# Editing a minibinder against a MerR family regulator

The target, from a Bacteroidota MerR family transcriptional regulator: MQKKYFITIEELCVKQNIDISFISSLQKIGLIEIITFKGIGFIEVKQLQQLERFIYLYYELDINFEGIDTITHLLQQIKHLQDEIVTIKNELRLYETNK

The starting binder, 77 residues long: SRLRRLKRQFRQEMIDTARILNAAVAGEDTPDVRAMLAAFGISPEEAKRRRKKLEKLRDFILEELEELEAEEAAADD

Computed backbone of the complex, before any changes:
Amino acid sequence: MQKKYFITIEELCVKQNIDISFISSLQKIGLIEIITFKGIGFIEVKQLQQLERFIYLYYELDINFEGIDTITHLLQQIKHLQDEIVTIKNELRLYETNK
Amino acid sequence: SRLRRLKRQFRQEMIDTARILNAAVAGEDTPDVRAMLAAFGISPEEAKRRRKKLEKLRDFILEELEELEAEEAAADD
């Protein structure tokens, strides 16, 4: 079984039928990370789910990049805090067990 | 604790955003509605023309919050 961890920007734009300028704009504001290797841009496959959300917000709902950034930031902060709470709960559980 | 309070604050901001979108869909013209529309680059007149899209944005926000809550509940179990 082979897993593909990266997709080229060219492949992504063709498959999603989106403009490369859209990807460039997302990168400029920091919403996606592009890895350049030997002059070719790549995106990690783990970013595709979030990119689908950006495509929906931008192309279907006509939300500008500033609005997308705001919504994404708030959701990411909530997710980050949820993860920290789980980590702290797990550490407390280990502490109680090791007493 | 402090982390749970911060999470509730950000969750409340998203819920408030959904409430303001509802007001915009209803045609209300409040300072909160104007501020939110400006943040998204939408004029008040454009907001009236795009009511269905604003409803979908509200639904998107609520669905994302619901998904995050479901993930949290699963992690607690």
């Amino acid at each position: 079984m082979q897993k593909k961890y990266f997709i080229t920007i060219e492949e992504l734009c063709v498959k999603q039928n989106i403009d490369i300028s859209f990807i460039s704009s997302l990168q400029k504001i920091g919403l996606i990370e592009i890895i350049t290797f030997k002059g070719i841009g790549f995106i990690e496959v783990k970013q595709l789910q979030q990119l689908e959300r950006f495509i929906y917000l931008y192309y279907e709902l006509d939300i500008n990049f500033e609005g997308i950034d705001t919504i994404t930031h708030l959701l990411q902060q909530i997710k980050h805090l949820q993860d920290e709470i789980v980590t702290i709960k797990n550490e407390l559980r280990l502490y109680e067990t090791n007493k | 604790s402090r982390l749970r309070r911060l999470k509730r604050q950000f969750r409340q901001e998203m819920i408030d955003t959904a409430r303001i979108l509802n007001a915009a869909v209803a045609g209300e013209d409040t300072p909160d509605v104007r501020a939110m529309l400006a943040a998204f680059g939408i004029s008040p007149e454009e907001a009236k023309r795009r009511r269905k899209k604003l409803e979908k944005l509200r639904d998107f926000i609520l669905e994302e919050l619901e998904e995050l809550e479901a993930e949290e509940a699963a992690a607690d179990d």

The site is mostly helical. The target offers a hydrophobic stripe from Ile71 to Ile88, bordered by Lys79 and Lys89, and a second patch around Tyr56, Leu57 and Leu61, beside a loop carrying Asp62. The binder meets these surfaces mainly with helices 1 and 4.

All structures and binding effects here are computed, not measured. Each round edits the reference, the best design so far, and only an improvement is carried forward.

## Round 1

Problem: What does changing glutamate 13 to leucine do in binder helix 1?

Solution: Predicted affinity rises sharply, and Leu13 enters the reference. The glutamate only grazes target Leu74, whereas leucine rests against target Ile78, plausibly suiting the hydrophobic stripe. Neighbours shift too: binder Leu3 reaches target Lys89, and binder Leu6 trades target Leu81 for Ile85, so the gain need not be local.

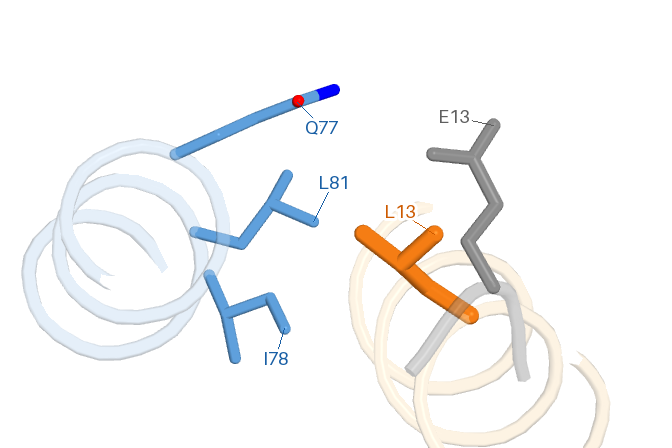
Glutamate 13 (gray) to leucine (orange), with the old binder laid onto the new pose and target Gln77, Ile78 and Leu81 in blue. In every panel, a dashed line is a polar contact in that particular model; the text follows the consensus of the predictions, so the two can differ.

## Round 2

Problem: How does isoleucine 15 to arginine fare in the same helix?

Solution: It outperforms the reference in silico and is kept. Neither residue touches the target steadily. Binder Phe10 gains contact with target Leu81, and binder Leu13 with target Gln77, suggesting an indirect benefit.

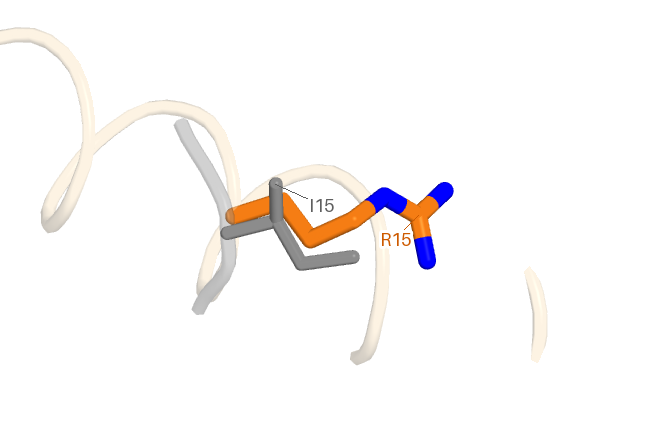
Isoleucine 15 to arginine, with no target residue near enough to draw.

## Round 3

Problem: What follows from phenylalanine 60 to proline in binder helix 4?

Solution: The modelled interface deteriorates severely. The ring lies against target Arg53, Tyr56 and Leu57, and proline keeps none of these contacts. Proline also tends to distort helices, which may explain why binder Lys53 loses its salt bridge to target Asp62.

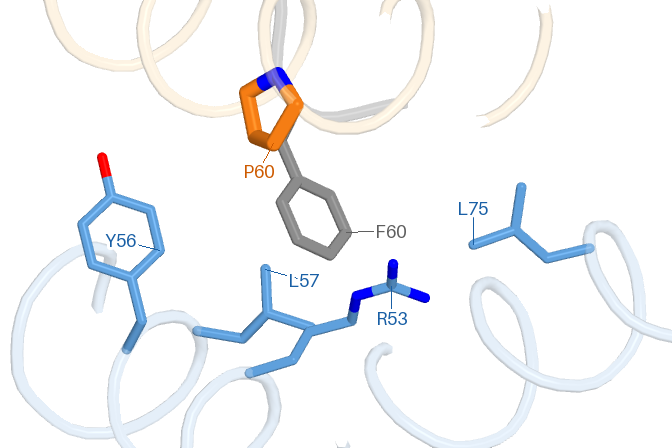
Phenylalanine 60 to proline, with target Arg53, Tyr56, Leu57 and Leu75.

## Round 4

Problem: Further along helix 4, what about glutamate 71 to alanine?

Solution: The edit is predicted to be tolerated, without gain. A salt bridge to target Lys79 gives way to a faint touch on target Gln82. That bridge apparently contributes little, as is common for charge pairs exposed to water.

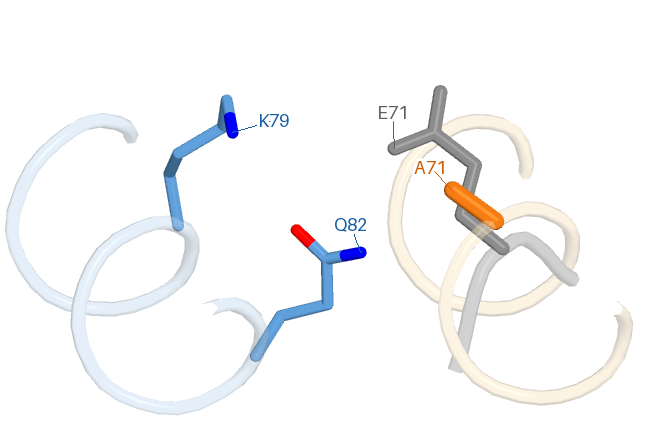
Glutamate 71 to alanine, with target Lys79 and Gln82.

## Round 5

Problem: What does threonine 30 to serine do in a binder loop?

Solution: Predicted affinity stays about level. Both side chains are small and polar, and neither holds a contact with the target.

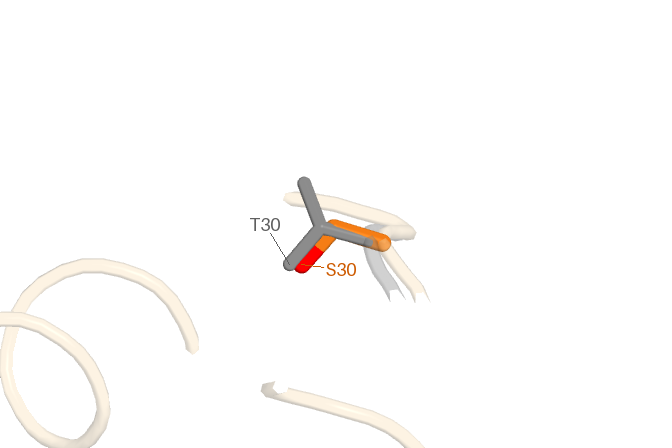
Threonine 30 to serine, with no target residue near enough to draw.

## Round 6

Problem: How does binder helix 2 take phenylalanine 40 to asparagine?

Solution: The edit is predicted to be very damaging. The ring covers target Thr70 and Ile71, a job for which a small polar amide seems ill suited. The variant cannot be placed reliably on the target, so its contacts are unknown.

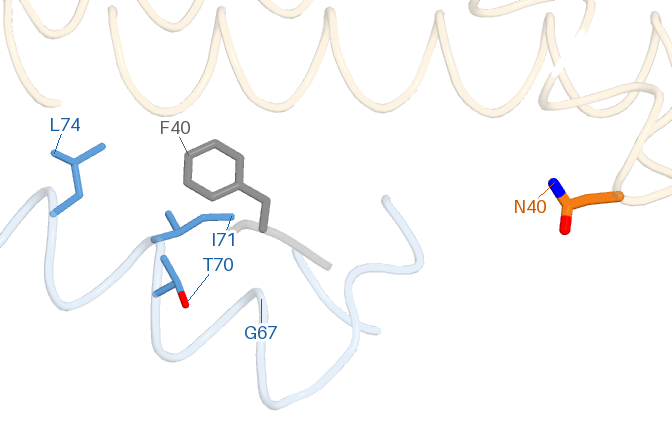
Phenylalanine 40 to asparagine, laid onto the earlier pose, with target Gly67, Thr70, Ile71 and Leu74.

## Round 7

Problem: What comes of leucine 3 to isoleucine, early in binder helix 1?

Solution: Predicted affinity falls steeply. Leucine nestles against target Ile85, Ile88 and Lys89, while isoleucine misses Ile85. The two are equal in size, so shape is the likely cause: isoleucine branches closer to the backbone.

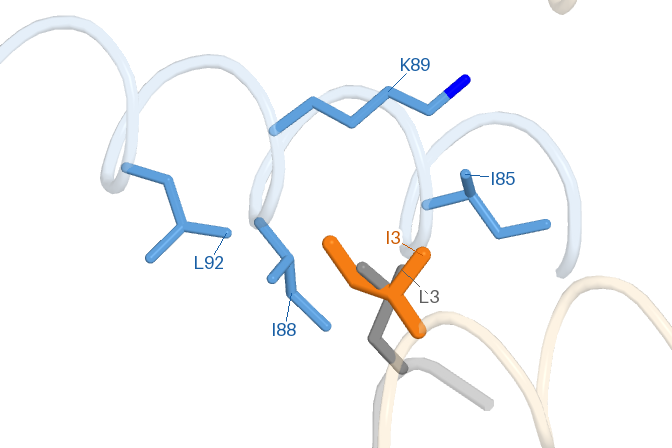
Leucine 3 to isoleucine, with target Ile85, Ile88, Lys89 and Leu92.

## Round 8

Problem: Next door, what does arginine 2 to leucine do?

Solution: It is predicted to weaken binding. Leucine still touches target Ile88 but cannot form arginine's salt bridge with target Glu84, so the charge probably matters. Binder Leu13 also loses contact with target Gln77.

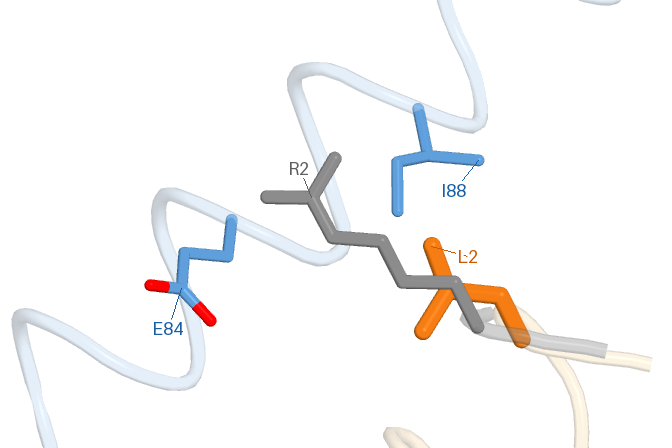
Arginine 2 to leucine, with target Glu84 and Ile88.

## Round 9

Problem: How does arginine 50 to tryptophan fare in a binder loop?

Solution: It underperforms badly in silico. Arginine pairs with target Asp62, whereas tryptophan finds no lasting partner. A neutral aromatic ring seems a poor substitute for a positive charge facing this acidic residue.

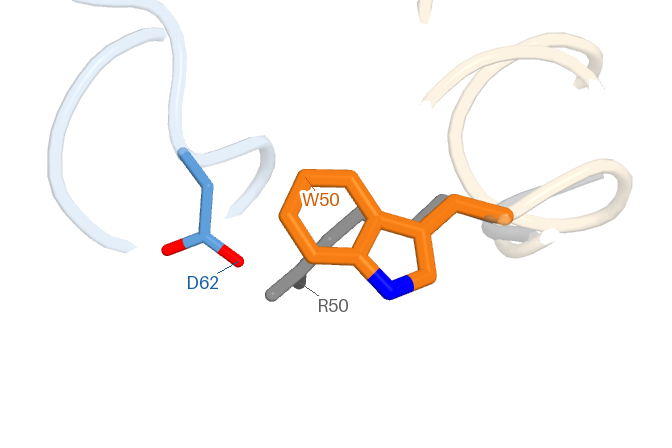
Arginine 50 to tryptophan, with target Asp62.

## Round 10

Problem: What happens with lysine 56 to asparagine in binder helix 4?

Solution: The edit is predicted to weaken binding greatly. Lysine leans on target Leu61, probably through its long hydrocarbon stem, while the shorter asparagine merely brushes target Tyr56 and Leu61. The salt bridge from binder Arg2 to target Glu84 also disappears.

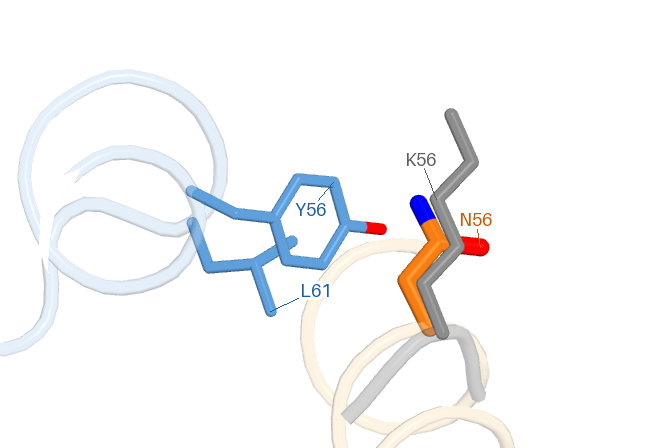
Lysine 56 to asparagine, with target Tyr56 and Leu61.

## Round 11

Problem: Back in binder helix 1, what about leucine 13 to serine?

Solution: Predicted affinity hardly moves, and Leu13 stays. Serine keeps contact with target Ile78 but not Gln77. In this reference, the position does not appear to need a large hydrophobic group.

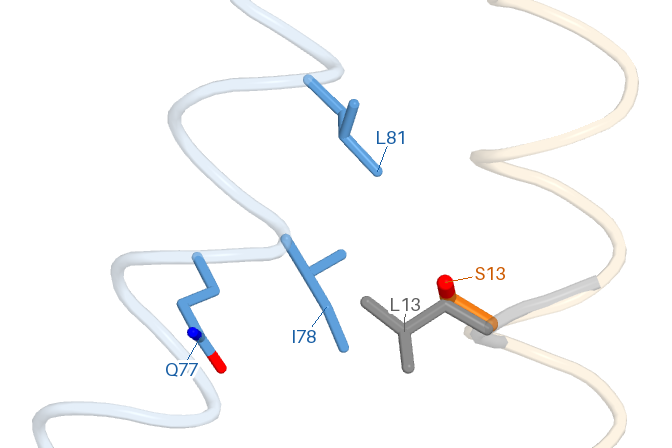
Leucine 13 to serine, with target Gln77, Ile78 and Leu81.

## Round 12

Problem: What does phenylalanine 40 to valine do in binder helix 2?

Solution: The modelled interface deteriorates sharply. Valine reaches target Ile71 but not Thr70, and binder Ile61 loses its own hold on Ile71. Since asparagine also fares poorly, the position seems to need the ring's bulk and reach.

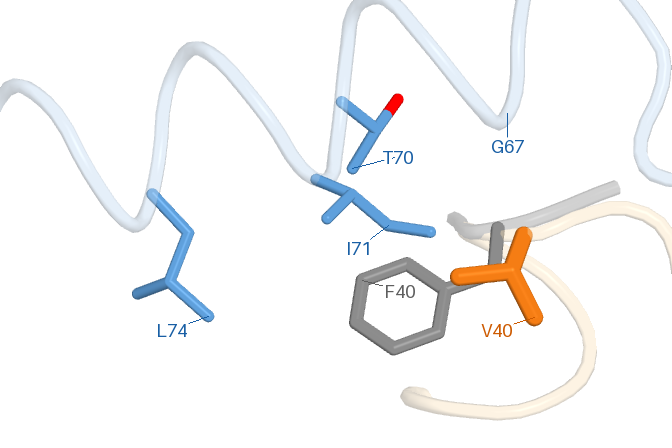
Phenylalanine 40 to valine, with target Gly67, Thr70, Ile71 and Leu74.

## Round 13

Problem: One residue earlier, how does alanine 39 to threonine fare?

Solution: Predicted affinity falls a long way. Both residues make a backbone hydrogen bond with target Thr70, so the direct contact does not explain it. Binder Ile42 does lose target Ile63, hinting that the branched side chain disturbs its surroundings.

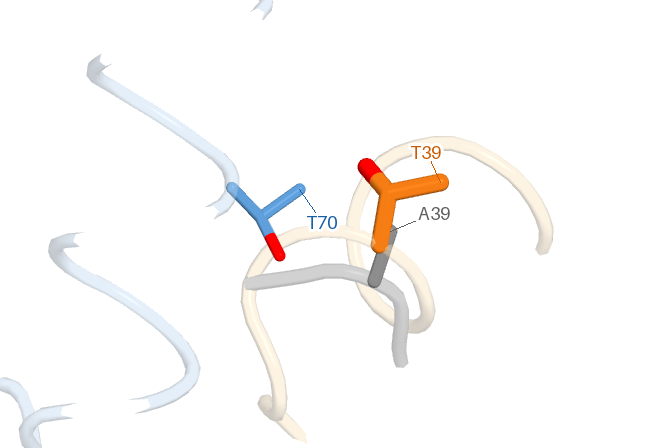
Alanine 39 to threonine, with target Thr70.

## Round 14

Problem: What follows from glutamate 71 to lysine in binder helix 4?

Solution: The variant roughly matches the reference in silico. The bridge to target Lys79 goes, and the new lysine settles against target Gln82. As with alanine, the charge here seems unimportant.

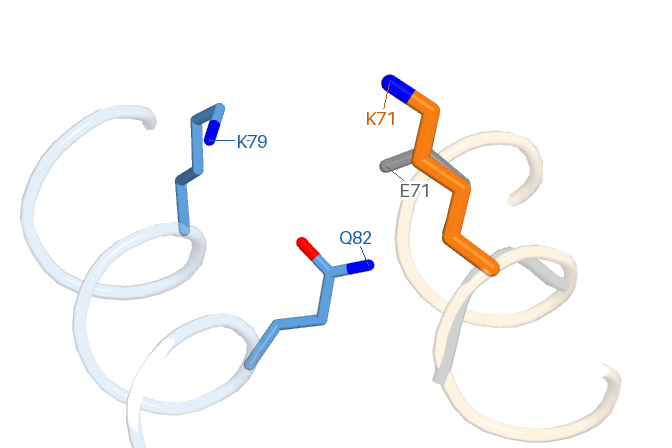
Glutamate 71 to lysine, with target Lys79 and Gln82.

## Round 15

Problem: How does binder helix 1 take methionine 14 to arginine?

Solution: The edit is predicted to be damaging. Methionine only skims target Ile78, and arginine makes no stable contact. So small a change explains little, though a charge near the hydrophobic stripe may be costly.

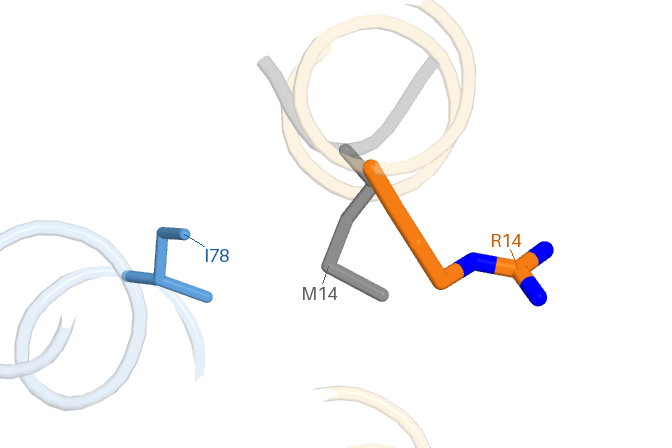
Methionine 14 to arginine, with target Ile78.

## Round 16

Problem: In the same helix, what does leucine 3 to valine do?

Solution: It underperforms in silico by a wide margin. Valine retains target Ile88 but loses Ile85 and Lys89. Like isoleucine, it branches beside the backbone, supporting the idea that leucine's shape matters.

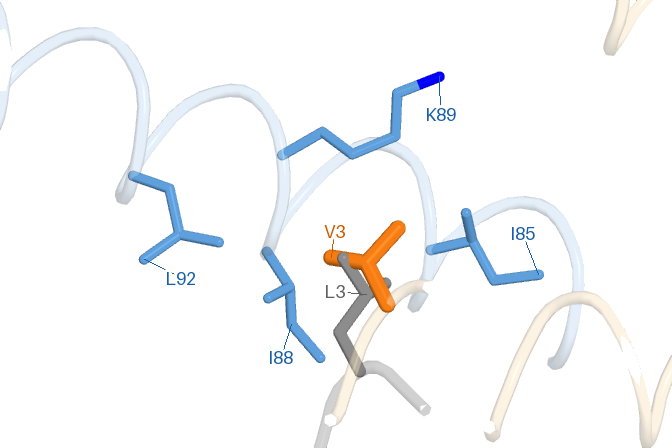
Leucine 3 to valine, with target Ile85, Ile88, Lys89 and Leu92.

## Round 17

Problem: What comes of leucine 13 to glutamate, restoring the binder's starting residue?

Solution: Predicted affinity is essentially unchanged, and the reference stands. Glutamate gives up target Gln77 but rests on Ile78, as leucine and serine do and the starting glutamate does not. Perhaps, with binder Arg15 present, helix 1 no longer depends on Leu13 for its seating.

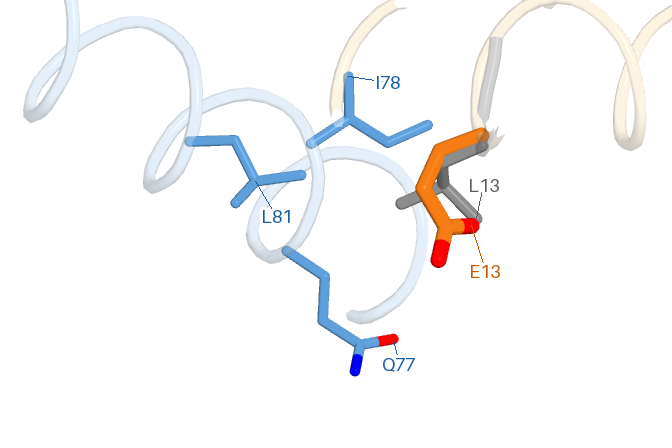
Leucine 13 to glutamate, with target Gln77, Ile78 and Leu81.

## The resulting design

The best design carries glutamate 13 to leucine and isoleucine 15 to arginine. It far outperforms the start in silico, with a confidently modelled interface.

Its sequence: SRLRRLKRQFRQLMRDTARILNAAVAGEDTPDVRAMLAAFGISPEEAKRRRKKLEKLRDFILEELEELEAEEAAADD

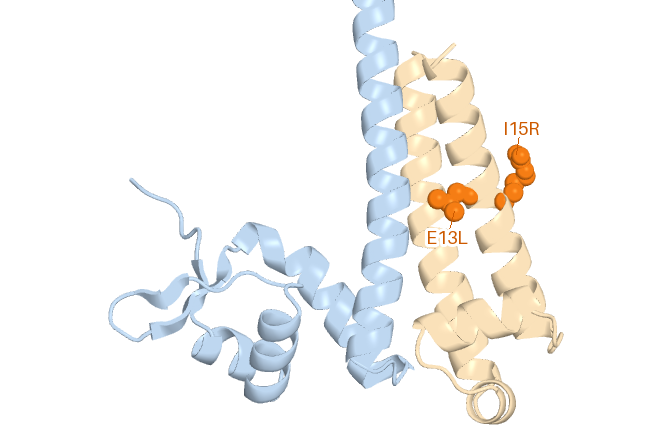
The final complex, with the target pale blue, the binder pale orange and the edited side chains as orange spheres.

## What this target wants

The predictions favor well-fitted hydrophobic side chains on the binder: Leu3 against target Ile85 and Ile88, Phe40 over target Thr70 and Ile71, and Phe60 against target Arg53, Tyr56 and Leu57. They also favor long, positive binder residues, with Arg2 facing target Glu84, Arg50 facing target Asp62 and Lys56 lying on target Leu61. Binder Phe10 and Leu68 line the stripe too, but are untested.

Away from direct contact, arginine is preferred to isoleucine at binder position 15. With it present, position 13 accepts leucine, serine or glutamate, and positions 30 and 71 tolerate the edits tried.

On the binder, the predictions argue against branching near the backbone at 3 or 39, smaller side chains at 40 or 56, proline at 60, arginine at 14, and hydrophobic replacements for Arg2 or Arg50.